The binder covers a largely helical surface on a muramidase (phage lysozyme) from Litoreibacter, where arginines and glutamates surround a patch of nonpolar side chains bordered by loops. It is an 89-residue minibinder that meets this surface with its first and third helices.

The target sequence, possibly one domain of the protein, is: MLYLGIAPLCIADLARANGSLFSGTRTFVRASYSEPVARTPSTAMRTAKRDIIATKASVGSLFLDKPATGLFAPHSPSVSSRHAHAPRAQLVRLRRLIEMAESRRDGYDAVQFGAKIKPAKKPTRMTLGEIDVWTRATPGQPHAIGRYQFIPPTLRRLVKHLGLTPGTRFSEAIQDQLADVLLAEAGLESFQSGEMERETFMINLAKIWAGLPTPNGRSYYHGHAGNKASVSWELFDSEMARIFPDTAPTRVASR

The starting binder is: DENKKEMPELKKMMKKMFDIEDEIEDEIEDSSSSSSSSSSLKDELKELMNKFEKRLNKLIERAPDDEKVVSFRNLAEERLQLFKFFLKN

Folding the sequences together gives this model.
Amino acid sequence: MLYLGIAPLCIADLARANGSLFSGTRTFVRASYSEPVARTPSTAMRTAKRDIIATKASVGSLFLDKPATGLFAPHSPSVSSRHAHAPRAQLVRLRRLIEMAESRRDGYDAVQFGAKIKPAKKPTRMTLGEIDVWTRATPGQPHAIGRYQFIPPTLRRLVKHLGLTPGTRFSEAIQDQLADVLLAEAGLESFQSGEMERETFMINLAKIWAGLPTPNGRSYYHGHAGNKASVSWELFDSEMARIFPDTAPTRVASR
Amino acid sequence: DENKKEMPELKKMMKKMFDIEDEIEDEIEDSSSSSSSSSSLKDELKELMNKFEKRLNKLIERAPDDEKVVSFRNLAEERLQLFKFFLKN
């Protein structure tokens, strides 16, 4: 089970893995430690989004008359003069932003700082089977691993979803492929099509990655297991606007 | 007073750094490998970052307790970390 007593994961890690992706119950965080309520599938996720989007003082209001964070990204020679990036280029930049928030220094070879017993090899040199062995052999410590800091329950689910085998190497390409599943589940396609607002997508990302802030500048998991956002809301918002300029407000007359 | 004029100029420099970063990313998209031309743009970005940091430090020295200057520094330094991270790739 995700929270088997031998390998305790911090609540924020488990909630990040399960609550943000399986929010069909408001109790997903509770499902990490308690039985989920059977009657509340995907509807609870939408409700939870509304609760979390609670209005917040703009911690990122900085250079433009103090309200907008778009100063660094968008007010430059209009967002429209920045090229619409190909979807692959948008993914590359988005992945880099997440890496900045989650694994910064070690990237694809990151192991959660609190792991007292590290793997014997760099993560990119391990197979998925070897990661599983390390995780089960080292109970009582955090196990977030790789560029996107996958925790064991999330990693197992994604591996099963993609049909990967224990002999598959945890390569950079595999890590990116695993992260892309999470991005799709966060609503990347709906966001790119304009069906989902940028802030809504950003909050979905913040539910997946504790290093990304919600609009109040705090981690979605603030107050749990020492989780803390590692980048400001302003940096997150402005960089998202630069990566996906078609979704940013434009101040240039568009007609 | 001089601080009010310097901040807009630093913002222009930051915008230029974004434009260079976008050019680097566009060249990567257009080829399967980083070419020598994107290496030249990275050097240009590094040089502009160094000039920016020097001018930012001078602004801070002139007005270390000005709330607008302190806020600008914090954001600019965070942004510079992102550029440095990008260049490390």

All structures and binding outcomes here are computed from modelled interfaces rather than measured.

At the start, helix 1 of the binder offers E21, D22 and E25 to the target's R93, R96 and R242, and rests F18 against R242. On helix 3, binder E78 hydrogen-bonds to target S232, binder R79 pairs with target E239, and binder L82, F85 and F86 lie across the region of target R96, M100 and L235. Each trial mutates the working design, the best found up to that point, and is compared with it.

Trial 1 changes S to K at position 71, in helix 3, which makes for a better predicted binder. Neither side chain holds a steady contact with the target, but the pose shifts and binder R79 now leans on target L235. The benefit therefore seems indirect, perhaps a matter of how the helix is seated. K71 enters the working design.

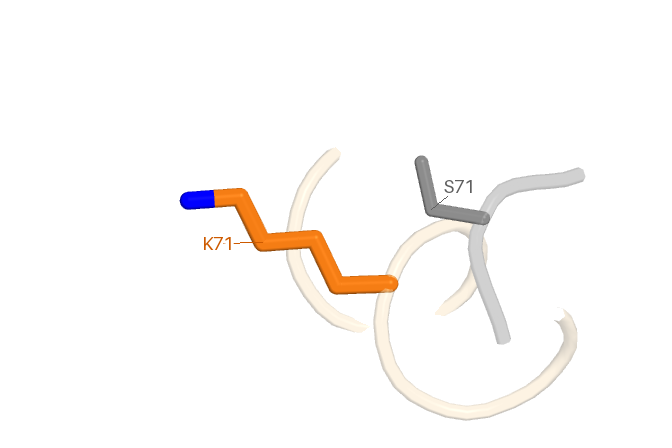
S to K at position 71, with the old side chain gray and the new one orange; target residues are blue in these close-ups, but none is near enough to appear here. These views use one predicted model apiece and draw its polar contacts as dashes; the text follows the consensus of the predictions, so the two can differ.

When L to M at position 48 is introduced in trial 2, predicted binding declines. This helix 2 position has no lasting contact with the target in either form, and although the pose moves, the contacts do not explain the loss. L48 stays.

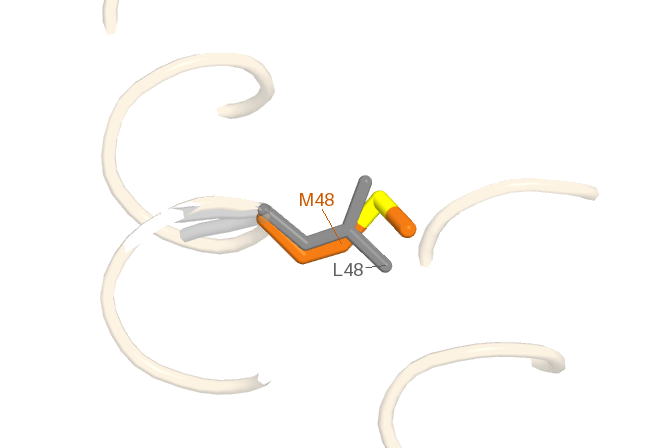
L to M at position 48, with the old binder laid onto the new pose and no target residue within range.

Trial 3 makes R to L at position 79, and the variant's computed affinity is far lower. The arginine, on helix 3, lies against target L235 and forms a salt bridge with E239, despite the like charge of R242 nearby. With leucine, no reliable pose emerges. Leucine could in principle suit L235, but it has nothing to offer the carboxylate of E239, which may be part of the cost. The mutation is discarded.

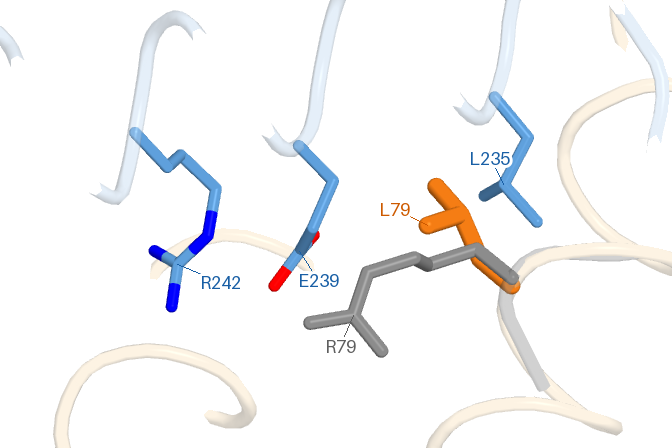
R to L at position 79, laid onto the earlier pose beside target L235, E239 and R242.

In trial 4, E to K at position 29 and R to G at position 79 together leave predicted affinity far lower. Binder E29, on helix 1, only grazes target R88 and A89, and lysine would bring a positive charge toward that arginine. Glycine removes the side chain that reaches L235 and E239, and tends to destabilize helices. The variant has no dependable pose, and the loss cannot be divided between the mutations. Neither is kept.

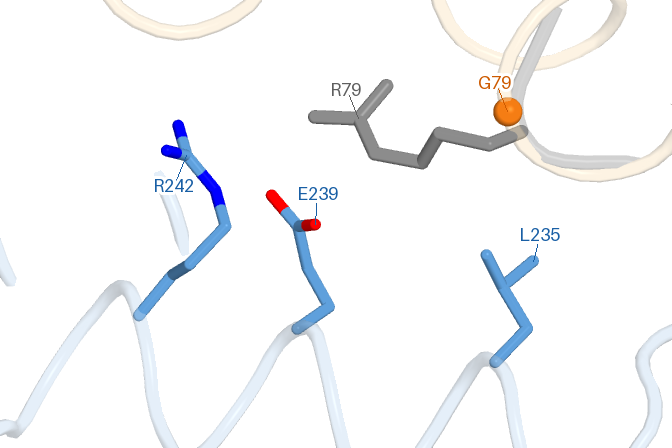
R to G at position 79, laid onto the earlier pose with target L235, E239 and R242.

Trial 5, D to A at position 26, yields a design expected to bind better. The aspartate on helix 1 has no steady partner, whereas the alanine brushes target H83, and binder M14 and F18 now settle against target F72. Alanine favors helices and removes a charge from a crowded acidic stretch, either of which could help this helix sit against the target. A26 is carried forward.

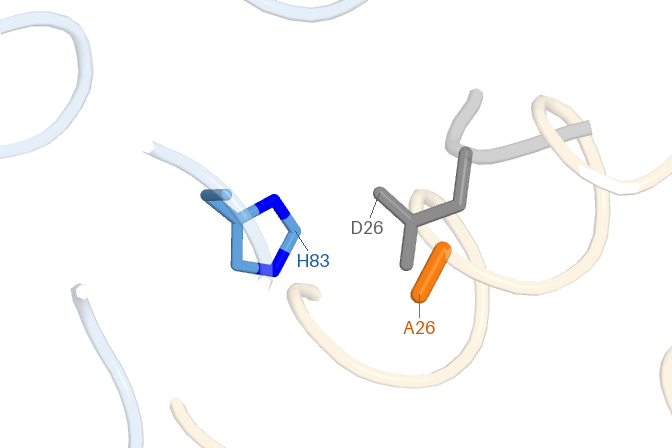
D to A at position 26, with target H83.

With R to Q at position 79, in trial 6, modelled binding declines. Glutamine preserves the contact with target L235 and removes the like charge near R242, but gives up the salt bridge to E239. A neutral polar group appears to be an inadequate exchange, and R79 remains.

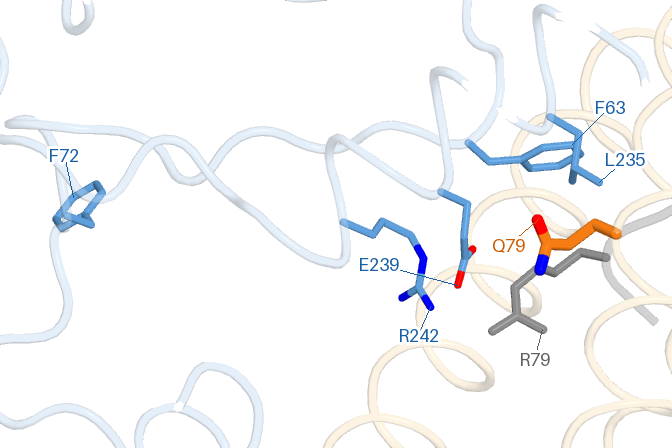
R to Q at position 79, among target F63, F72, L235, E239 and R242.

Trial 7 combines F to D at position 18 with R to H at position 79, and computed affinity is much lower. Binder F18 rests on target F72 and R242. The aspartate adds a salt bridge and a backbone hydrogen bond to R242, but leaves F72 and sits near the like charge of E239. Histidine keeps L235 without pairing with E239. As the pose shifts, binder Q81 finds target R104, while binder M14 and L75 lose target F72 and F63, respectively. The new polar contacts seemingly fail to repay these combined losses, and the pair is dropped.

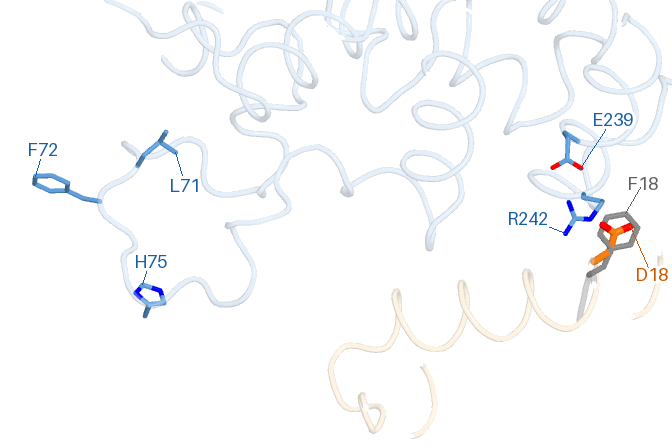
F to D at position 18, near target L71, F72, H75, E239 and R242.

It would seem from the predictions that trial 8, M to I at position 14 with R to Q at position 79, leaves affinity far lower. On helix 1, isoleucine touches target L71 as well as the F72 that methionine reaches. Glutamine now lies on F72, away from L235 and E239. Since Q79 alone costs less in the same working design, isoleucine probably adds to the loss in this setting, despite its extra contact. Both mutations are set aside.

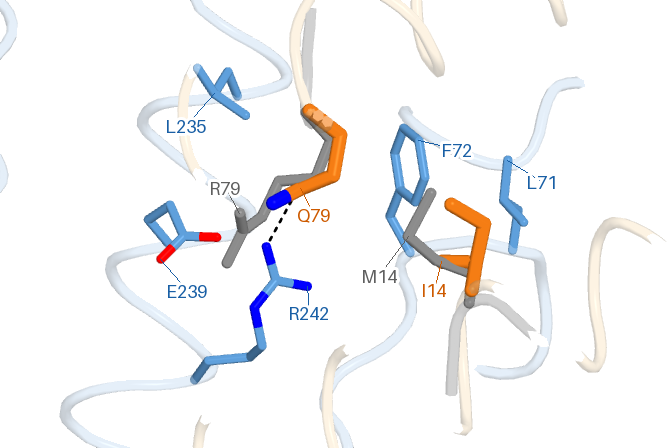
R to Q at position 79 and M to I at position 14, with target L71, F72, L235, E239 and R242.

In trial 9, D to H at position 22 makes for a much worse predicted binder. The aspartate on helix 1 forms salt bridges with target R93 and R242, whereas histidine only skims S80, H85 and R93. Binder E25 takes over from E21 in pairing with R93, and binder R79 gains a hydrogen bond to target S238. These adjustments apparently cannot replace a compact negative charge between the arginines, so D22 is retained.

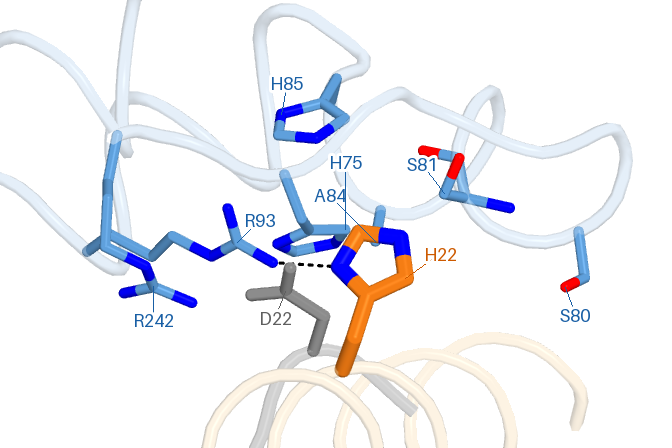
D to H at position 22, surrounded by target residues including S80, H85, R93 and R242.

When trial 10 introduces D to Q at position 22 and F to A at position 85, predicted binding declines. Glutamine finds no steady partner in place of the aspartate's salt bridges. On helix 3, F85 spans target R96, E99, M100 and R104, of which the small alanine reaches only R96. Binder M14 and F18 also leave target F72. Lost charge pairing and lost packing could each contribute, and the working design is unchanged.

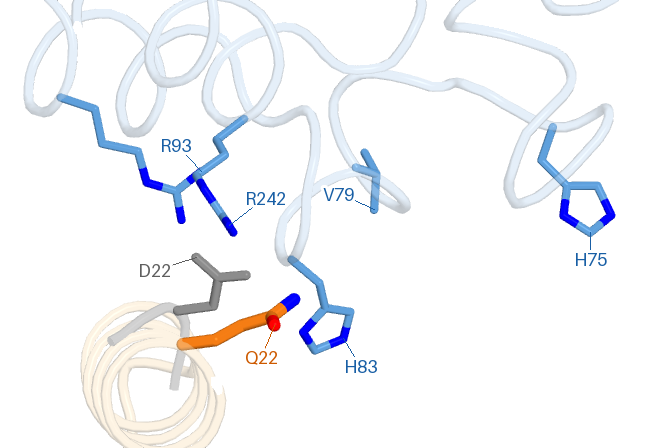
D to Q at position 22, with target H75, V79, H83, R93 and R242.

Trial 11 exchanges R to K at position 79, and the variant's modelled affinity is lower. Lysine keeps the contact with target L235 and the salt bridge to E239, and also touches F63. Elsewhere, binder M14 and F18 lose target F72, and binder E21 loses target R93. Positive charge alone thus seems insufficient, and arginine's longer reach and broad guanidinium group may help hold the wider interface in place. R79 stays.

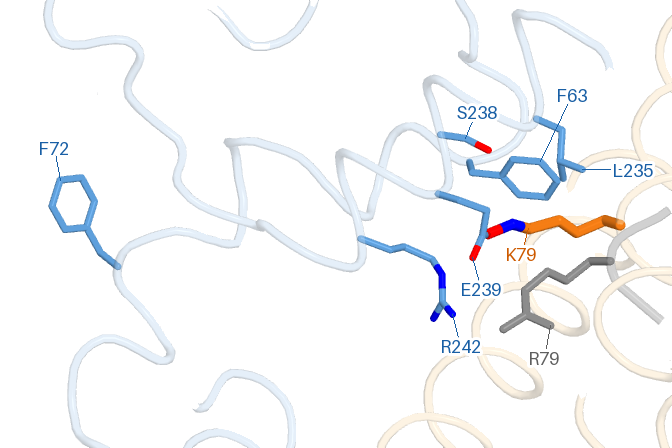
R to K at position 79, among target F63, F72, L235, S238, E239 and R242.

R to I at position 79, in trial 12, also leaves predicted affinity lower. The branched, nonpolar side chain meets target F72 instead of L235 and E239. In the shifted pose, binder F18 gains a backbone hydrogen bond to target R242 and binder E21 pairs with target R96, apparently without making up for the arginine. The contacts do not show why isoleucine costs less than leucine did in an earlier working design. It is not adopted.

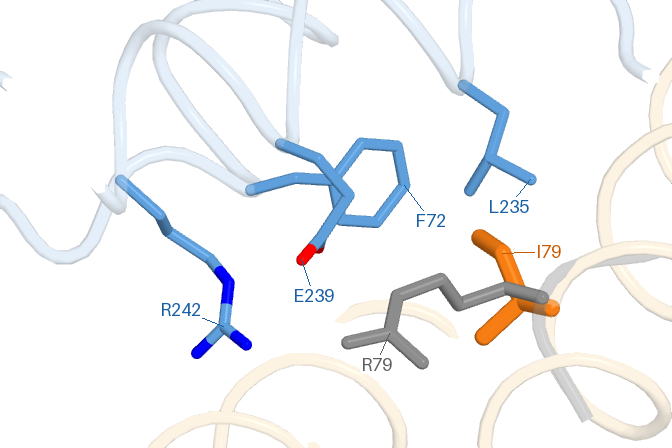
R to I at position 79, with target F72, L235, E239 and R242.

Trial 13 pairs D to Y at position 22 with F to Y at position 85, making for a worse binder in the model. Y22 lies against target A84, R93 and R242 and hydrogen-bonds to R242, but the salt bridges are gone. Y85 adds a hydrogen bond to target E99 and keeps M100 and R104, while losing R96. The lost charge is a plausible cause, although neither tyrosine is tested alone. Neither is carried forward.

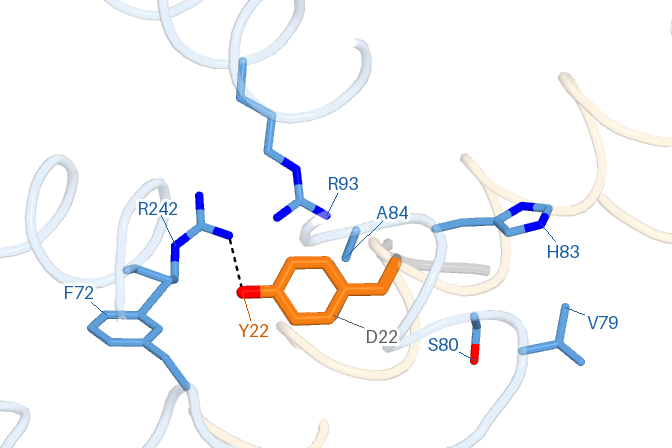
D to Y at position 22, near target residues including F72, A84, R93 and R242.

When D to N at position 22 is introduced in trial 14, computed binding declines. Asparagine offers only a hydrogen bond to target R93 in place of the salt bridges to R93 and R242, while binder Q81 picks up target R104. Because asparagine is close to aspartate in size and shape, this is the clearest indication that the negative charge itself matters. D22 remains.

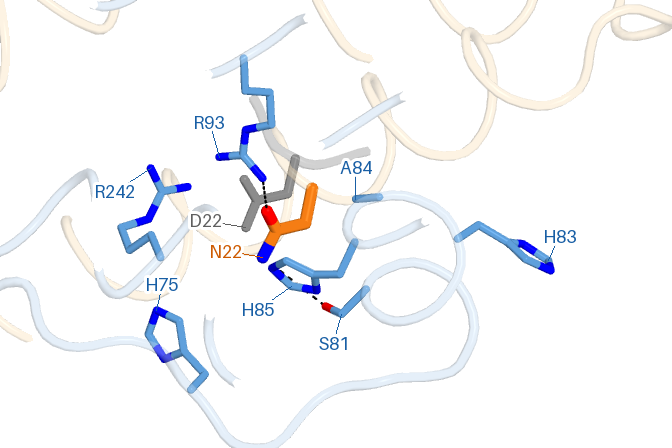
D to N at position 22, among target residues including H83, H85, R93 and R242.

Trial 15 makes K to S at position 15 and F to L at position 85, and the variant's predicted affinity is higher. Position 15, on helix 1, has no steady target contact before or after. Leucine covers the same target R96, E99, M100 and R104 as phenylalanine. The pose shifts, bringing binder E25 into a salt bridge with target R93, L75 onto target L235 and L82 onto target R96, while binder M14 loses target F72 and E21 loses target R93. The smaller leucine may let helix 3 settle more snugly, but its effect cannot be separated from that of the serine. Both mutations are kept.

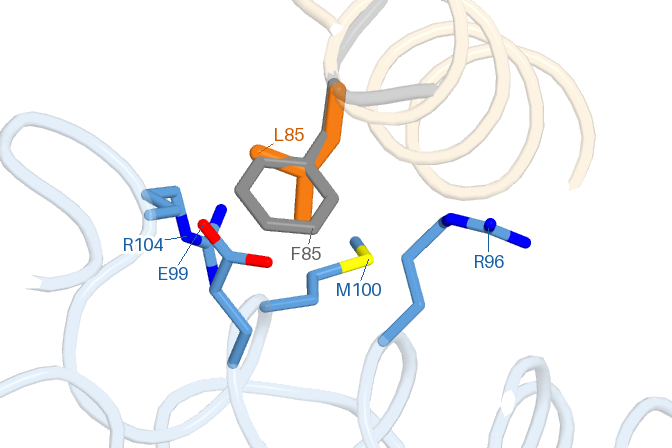
F to L at position 85, with the old binder laid onto the new pose beside target R96, E99, M100 and R104.

The best design overall thus carries S15, A26, K71 and L85. It is predicted to bind far better than the starting design, and its interface is modelled with confidence.

Its sequence is: DENKKEMPELKKMMSKMFDIEDEIEAEIEDSSSSSSSSSSLKDELKELMNKFEKRLNKLIERAPDDEKVVKFRNLAEERLQLFKLFLKN

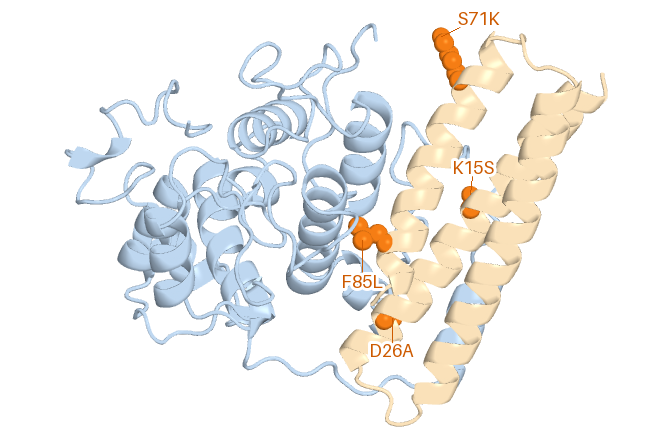
The final complex, with the target pale blue, the binder pale orange and the side chains that differ from the start shown as orange spheres.

Against this target, the predictions favor an acidic face on helix 1 directed at the arginines. Binder D22 pairs with target R93 and R242, supported by E21 at R242, E25 at R93 and R96, and E29 at R88. Binder F18 rests on target R242, and a small alanine suits position 26 beside target H83. On helix 3, they favor arginine at position 79, spanning target L235 and E239, with nonpolar L75, L82, L85 and F86 covering the surface from target F63 and L235 to R96 and M100. Binder E78 and K88 add hydrogen bonds to the target's loops at S232 and R105, although these, like several of the supporting residues, are never varied.

The predictions argue most consistently against removing the negative charge at position 22 or replacing the arginine at position 79, even with lysine. More tentatively, since these mutations come only in pairs, they favor keeping the aromatic ring at position 18 and enough nonpolar bulk at position 85 to reach target M100. An added contact is no assurance of better predicted binding, and positions away from the interface, such as 48 and 71, can shift the pose for worse or better.